The binder covers a mixed surface on its target, a DUF2958 domain-containing protein from Bacteroidales. Hydrophobic strand residues and an arginine lie among loops rich in aromatic side chains, and a few polar helix residues complete the site. The binder itself is a 64-residue minibinder that makes contact mainly through its strands and loops.

Target sequence: MNRLLTPKFEEAIKDYPLYSQDGKERDAVCVAIFTIGNIRWFVLEGNKEGDDTTLFCIVVGLGEDEYGYVSLNELADVELDYRKQGFGIIRVIQMPYFTPCPIGQISDERLQDFLKRLYD

Starting binder sequence: MKLEEAIARFDLAGLRESGQGYGNVVESYALKRDPDGEPFSVIVFYDADTDDAFVHPALRPPPR

This is the structural model for those sequences.
């Protein structure tokens, strides 16, 4: 059972299957955000596929900032060792309190720089 | 937890807004150093409507 596949997250993606936001550019709705450290995945779409969920996201803070597909099971397995900092082993979380918002309206500098490069 | 509680529990004196925003979520951070003197940030996601805070124990570079 995937700890990131919560009722809240299932509700967030239920109306946004893969490919459902093609061509929307900055108007595409970010339905949820996953994060660990400097990495943010802005989730746009998702489908359950067997025992996993495939997400279409914009990822920033990991190598190239880019659109990409990611496995929810893989996200759930990502860990960073912050024991020296007093936080133990940390894992990907879904950003709390976030409600769906068009990607053009999210004040994340890397995200907005990416969108500018791609669409301007 | 409430923001006041988070500040006390995690010693977040000097908490400041990052300038990043995620719709209705306010992102803040505090700069800290590990025992080796290496800098890191403690990120706080904040909902002003409910005064709820979530501390994400993560390394981030200092904000620009």
């Amino acid at each position: 059972m995937n700890r990131l596949l919560t009722p809240k997250f299932e509700e967030a993606i239920k109306d946004y299957p893969l490919y459902s936001q093609d061509g929307k550019e900055r108007d595409a709705v970010c339905v949820a955000i996953f994060t660990i450290g400097n990495i943010r995945w802005f989730v746009l779409e998702g489908n359950k596929e067997g025992d996993d969920t495939t997400l279409f996201c914009i990822v920033v803070g990991l190598g190239e900032d880019e659109y990409g597909y990611v496995s929810l099971n893989e996200l759930a397995d990502v860990e960073l060792d912050y024991r020296k900092q007093g936080f133990g082993i940390i894992r990907v979380i879904q950003m709390p309190y976030f409600t769906p918002c068009p990607i053009g309206q999210i004040s994340d500098e890397r995200l907005q720089d990416f969108l500018k490069r791609l669409y301007d | 937890m409430k923001l006041e509680e988070a500040i006390a529990r995690f010693d977040l004196a000097g908490l400041r807004e990052s300038g990043q925003g995620y719709g209705n979520v306010v992102e803040s951070y505090a700069l800290k150093r590990d025992p080796d003197g290496e800098p890191f940030s403690v990120i706080v996601f904040y909902d002003a409507d409910t005064d709820d805070a979530f501390v994400h124990p993560a390394l981030r570079p200092p904000p620009r």

All structures and binding outcomes here are computed, with no experiment behind them. Each round mutates the parent sequence, meaning the best binder so far.

## Round 1: H56S

Binder H56, in strand 3, rests against target I93. With H56S under evaluation, the result is a predicted tighter binder than the parent sequence, so it carries forward. Serine only grazes target G37, but binder E27 gains a salt bridge to target R40, binder F45 shifts onto that arginine, and binder V55 meets target F87 as binder F40 leaves it. Removing the ring probably lets the sheet settle differently.

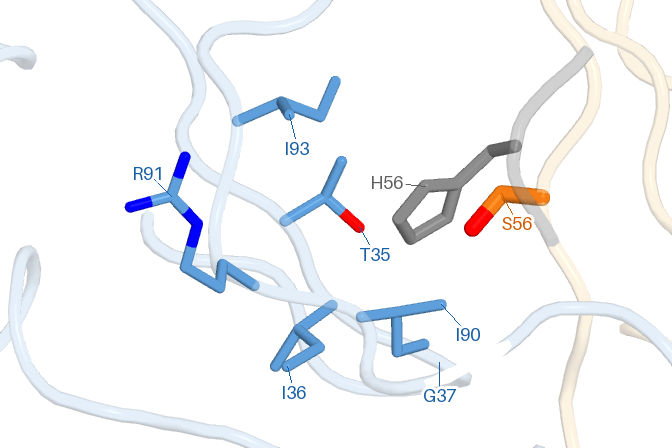
H56S near target G37, I90 and I93, with the old side chain gray, the new one orange and target residues blue. Throughout, dashed lines are the polar contacts of just the one model drawn; the text goes by what most predictions agree on, which may be fewer bonds.

## Round 2: G21P and A58G

Binder G21 makes a backbone hydrogen bond to target S107, and binder A58 sits against target G37. Compared with the parent sequence, the pair is predicted to reduce affinity. Proline keeps a bond to target S107, but binder Q20 loses target D108 and E109, and the new glycine makes only glancing contact. Either loop distortion or the missing methyl could be responsible.

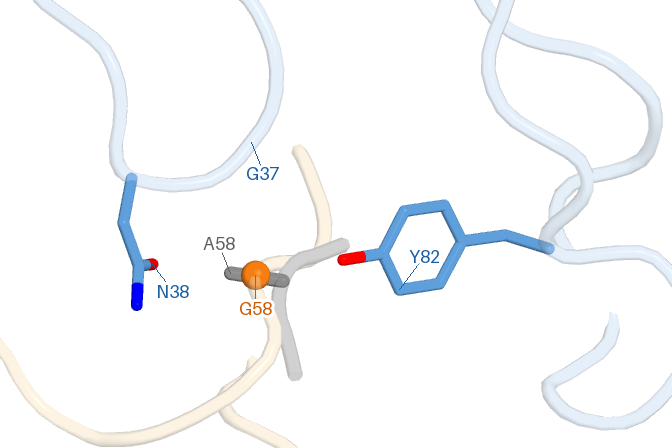
A58G beside target G37, N38 and Y82.

## Round 3: A58N

This time the strand 3 alanine against target G37 changes alone. The short version for A58N: likely worse binding. Asparagine touches target G37 and N38, while binder R60 and R64 lose backbone hydrogen bonds to target N38 and E109, respectively. The larger side chain may displace the binder's tail.

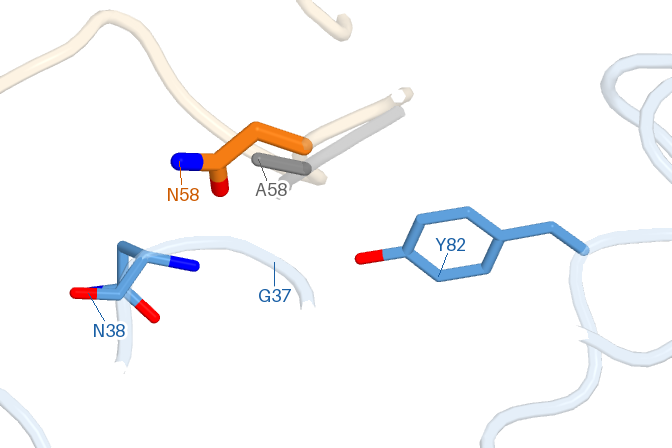
A58N with target G37, N38 and Y82.

## Round 4: V42S

Binder V42, in strand 2, leans on target F87. Checked in silico, V42S looks like a major downgrade. No reliable bound arrangement emerges, so there are no new contacts to read. A small hydroxyl side chain is presumably a poor substitute for valine's hydrocarbon against a phenyl ring.

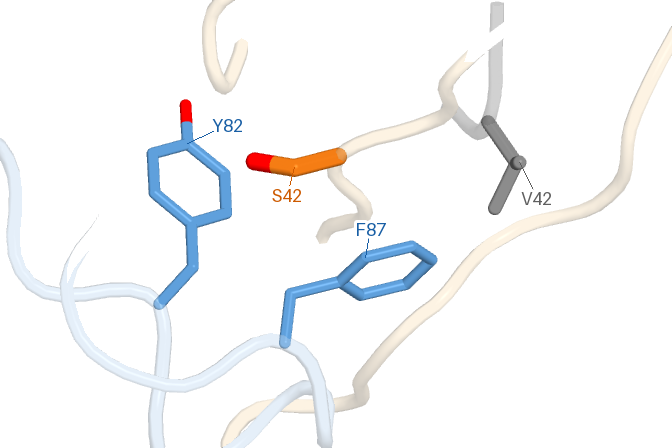
V42S laid onto the parent's pose, near target Y82 and F87.

## Round 5: F40M and R64N

Binder F40 contacts target Q85, and the binder's terminal R64 has a backbone hydrogen bond to target E109. There is reason to expect that these mutations make binding much weaker. Methionine reaches target Y82, Q85 and F87, but the asparagine finds no steady partner, and binder D34 and D36 let go of target K84. Those losses may outweigh the added packing, though neither mutation is isolated.

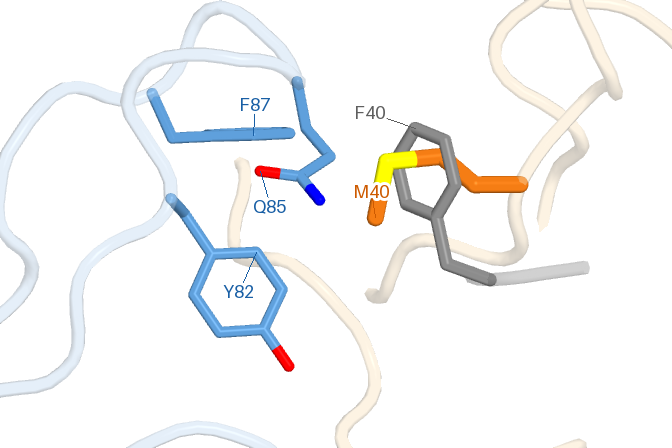
F40M among target Y82, Q85 and F87.

## Round 6: D36E

Binder loop residue D36 forms a salt bridge with target K84. Evaluating D36E gives a binder predicted to be about as tight as the parent sequence, which stays in place. Glutamate preserves the bridge, although binder D34 and R64 lose contacts. The loop seems to accommodate either length of acidic side chain.

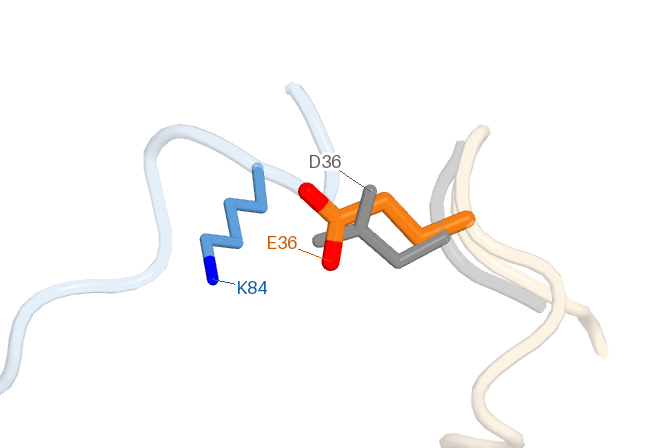
D36E and target K84.

## Round 7: K32F

Binder K32, in strand 1, has no consistent contact with the target. Relative to the parent sequence, K32F is predicted to lower affinity. Phenylalanine finds no partner either. Elsewhere, contacts with target T35 and Y97 appear and one with target E109 disappears, which does not clearly explain the result.

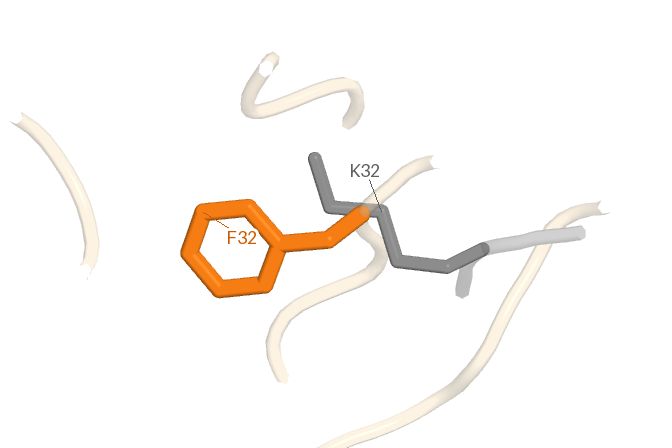
K32F, with no target residue near enough to draw.

## Round 8: F40A and F45I

Both rings belong to binder strand 2, with F40 against target Q85 and F45 against target R40 and M95. In short: likely much worse binding. Alanine loses contact, isoleucine lies against target M95 and P96, and the binder shifts, giving up its salt bridge to target K84 and a backbone bond to target Y97. One or both rings probably help seat the sheet.

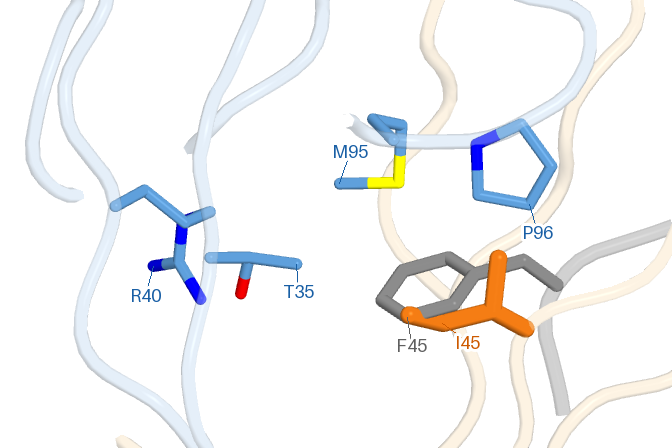
F45I with target T35, R40, M95 and P96.

## Round 9: V42E and D52V

Binder V42 touches target F87, while binder D52 lies against target Y97. A computational check makes this pair look like a large downgrade. The model cannot place the binder with confidence. A charge against target F87 is a plausible cause, in line with V42S, but D52V may contribute.

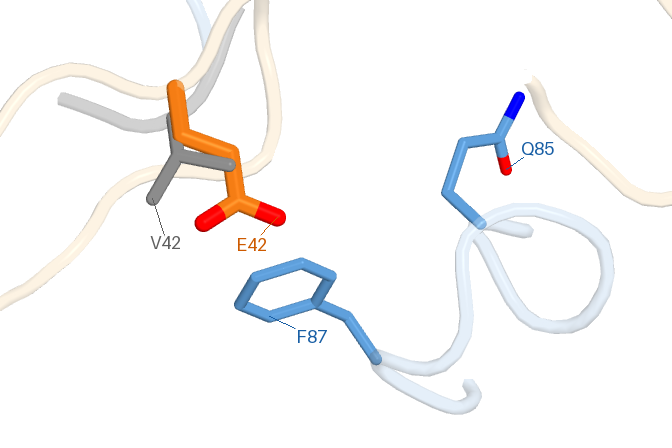
V42E overlaid on the parent's pose, near target Q85 and F87.

## Round 10: G21A and V42F

Binder G21 pairs with the backbone of target S107, and binder V42 meets target F87. The expectation is that these mutations weaken binding. Both contacts survive, so the cause is not evident. Phenylalanine may be too bulky for the valine's place, but its effect cannot be separated from that of G21A.

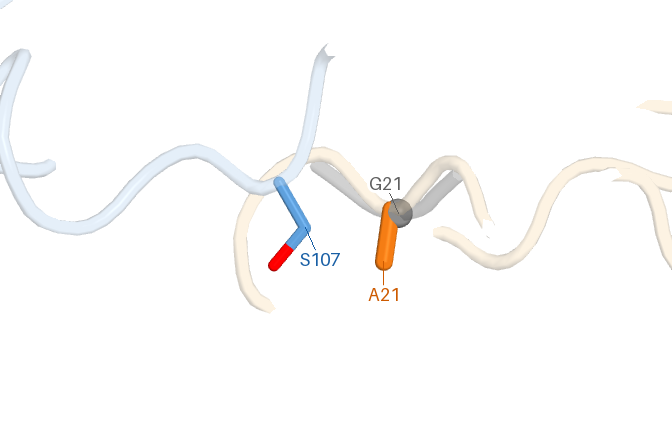
G21A next to target S107.

## Round 11: Q20N and L59P

Binder Q20 touches target D108 and hydrogen bonds to the backbone of target E109. In another loop, binder L59 holds target Y82 through packing and a backbone bond. When the pair is evaluated, the modelled binder is tighter than the parent sequence, and both mutations are kept.

Asparagine retains glutamine's contacts with a shorter reach, proline lies against target N38, and binder D34 picks up target Q85. Binder R60 and R64 lose their backbone bonds, as in round 3, so those losses alone need not be harmful. Reduced flexibility at either mutated site might explain the gain.

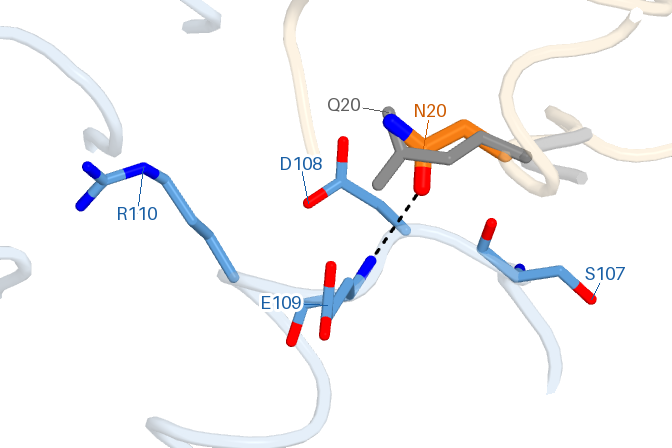
Q20N beside target S107, D108, E109 and R110.

## Round 12: G21Y, F40H and A53I

Binder G21 and A53 make backbone hydrogen bonds to target S107 and Y97, respectively, and binder F40 contacts target Q85. Against the parent sequence, this trio is predicted to cut affinity sharply. No dependable complex results. Added bulk near either hydrogen bond could be the trouble, as could the more polar ring at binder position 40.

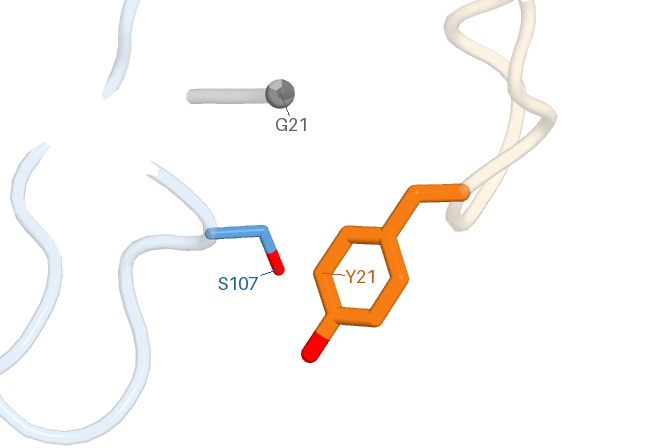
G21Y placed on the parent's pose beside target S107.

## Round 13: G19L, I43T and A58E

Binder G19 brushes target S107, binder I43 grazes target G37 and R40, and binder A58 rests on target G37. The quick verdict: likely far worse binding. The binder's placement becomes uncertain. Glutamate may fit poorly where asparagine already fares badly, although the other mutations remain suspects.

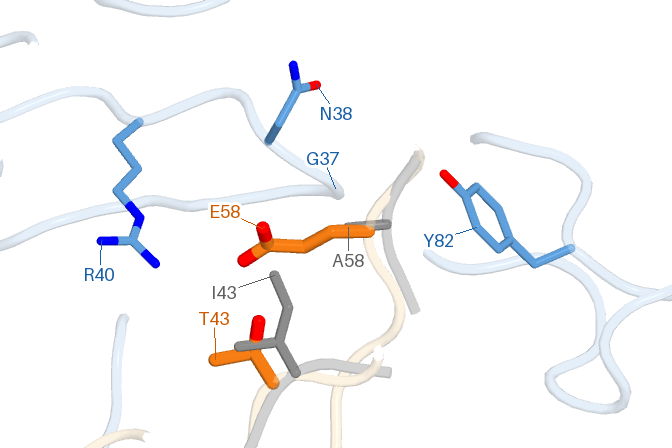
A58E and I43T near target G37, N38, R40 and Y82.

## Round 14: G21R, Y29R and R60A

Binder G21 has its backbone bond to target S107, while binder Y29 and R60 have no steady partners in the parent sequence. Tested in silico, the combination looks like an upgrade, and all three carry forward.

Binder R21 keeps the backbone bond, so glycine is not required there. Binder R29, in strand 1, adds a hydrogen bond to target N38 despite approaching the like charge of target R40. Binder P59 leaves target N38, and binder A60 stays unengaged. The new hydrogen bond is a plausible benefit, but no single mutation can take the credit.

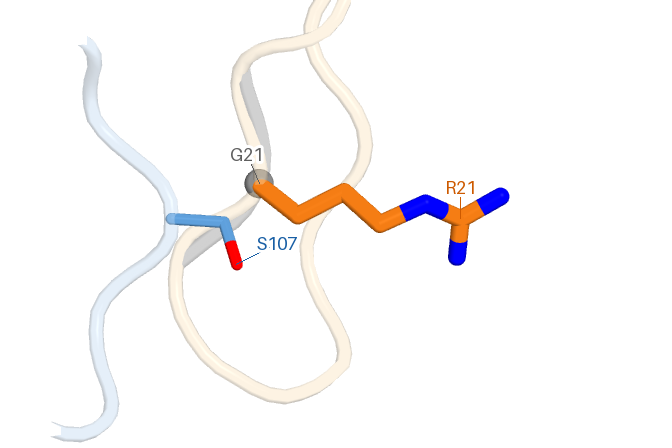
G21R alongside target S107.

## Round 15: A58Y

Binder A58 still sits against target G37. There is reason to expect much weaker binding with tyrosine here. The ring reaches target I90 and I93, and the residue hydrogen bonds to the backbone of target R91. Meanwhile, binder F10 and V55 lose target F87, and binder F45 loses target R40. Making room for the ring apparently costs more than its own contacts repay.

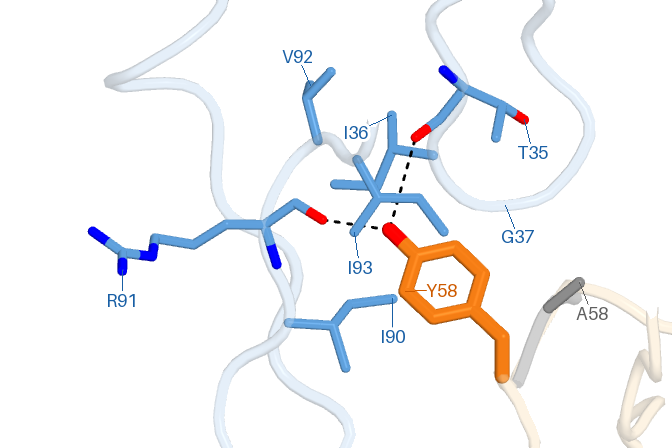
A58Y near target G37, I90, R91 and I93, with the old binder laid onto the new pose.

## Round 16: E17P, V26I and S56V

Binder E17 and V26 lack stable target contacts, and binder S56 now skims target F87 and I90. Evaluated together, these mutations give a predicted looser binder than the parent sequence. The new valine only brushes target F87 and I93, and the salt bridge from binder D36 to target K84 disappears. Extra bulk at binder position 56 may unsettle the sheet, consistent with round 1, or the other mutations may act indirectly.

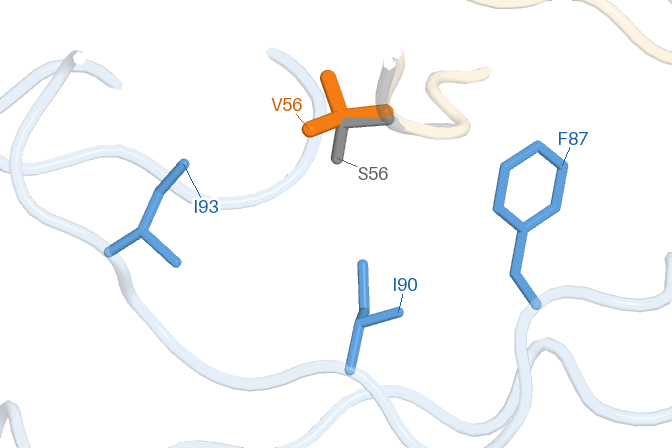
S56V with target F87, I90 and I93.

## Round 17: E27Y

Binder E27, in strand 1, forms the salt bridge with target R40. Compared with the parent sequence, E27Y is predicted to reduce affinity greatly. Tyrosine scarcely reaches target N38 and R40, and binder F45 also loses that arginine. New contacts from binder D34 and P59 do not compensate, suggesting that the charge pair helps organize this patch.

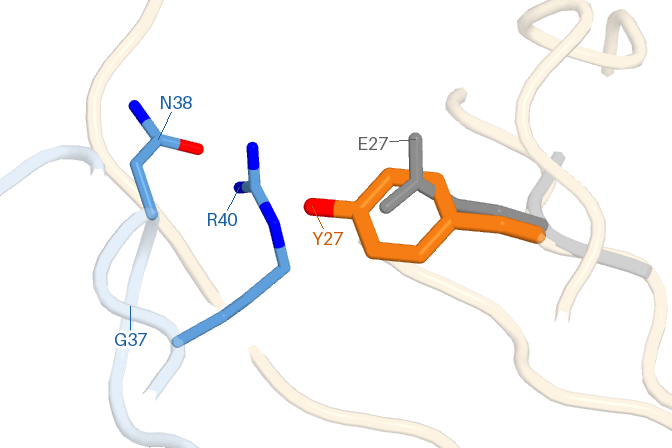
E27Y beside target G37, N38 and R40.

## What the predictions favor

The best design comes from round 14 and is predicted to bind far better than the start. It carries Q20N, G21R, Y29R, H56S, L59P and R60A.

Final binder sequence: MKLEEAIARFDLAGLRESGNRYGNVVESRALKRDPDGEPFSVIVFYDADTDDAFVSPAPAPPPR

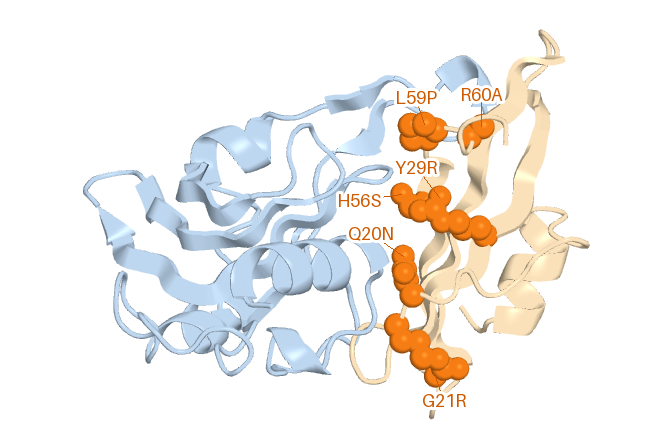
The final complex, with the target pale blue, the binder pale orange and side chains that differ from the start as orange spheres.

The predictions favor hydrophobic cover for target F87, supplied by binder F10, F40, V42, V55 and P57. Binder Y22 fills a broad patch including target I33, F42, M95 and I106, while binder F54 covers target I93 and P96, although neither binder residue is varied here.

They also favor complementary charges: glutamate at binder position 27 for target R40, with binder F45 against the same arginine, and either acid at binder position 36 for target K84. The binder's loop at positions 20 and 21 supplies hydrogen bonds to the target backbone, and binder R29 offers one to target N38.

Small side chains do best at two sites in binder strand 3, with serine preferred at 56 and alanine at 58. The binder changes that the predictions most clearly discourage are enlarging position 58, making position 42 polar and removing the acid at 27. Replacing binder F40 or F45 also looks risky, though that evidence comes only from combined mutations.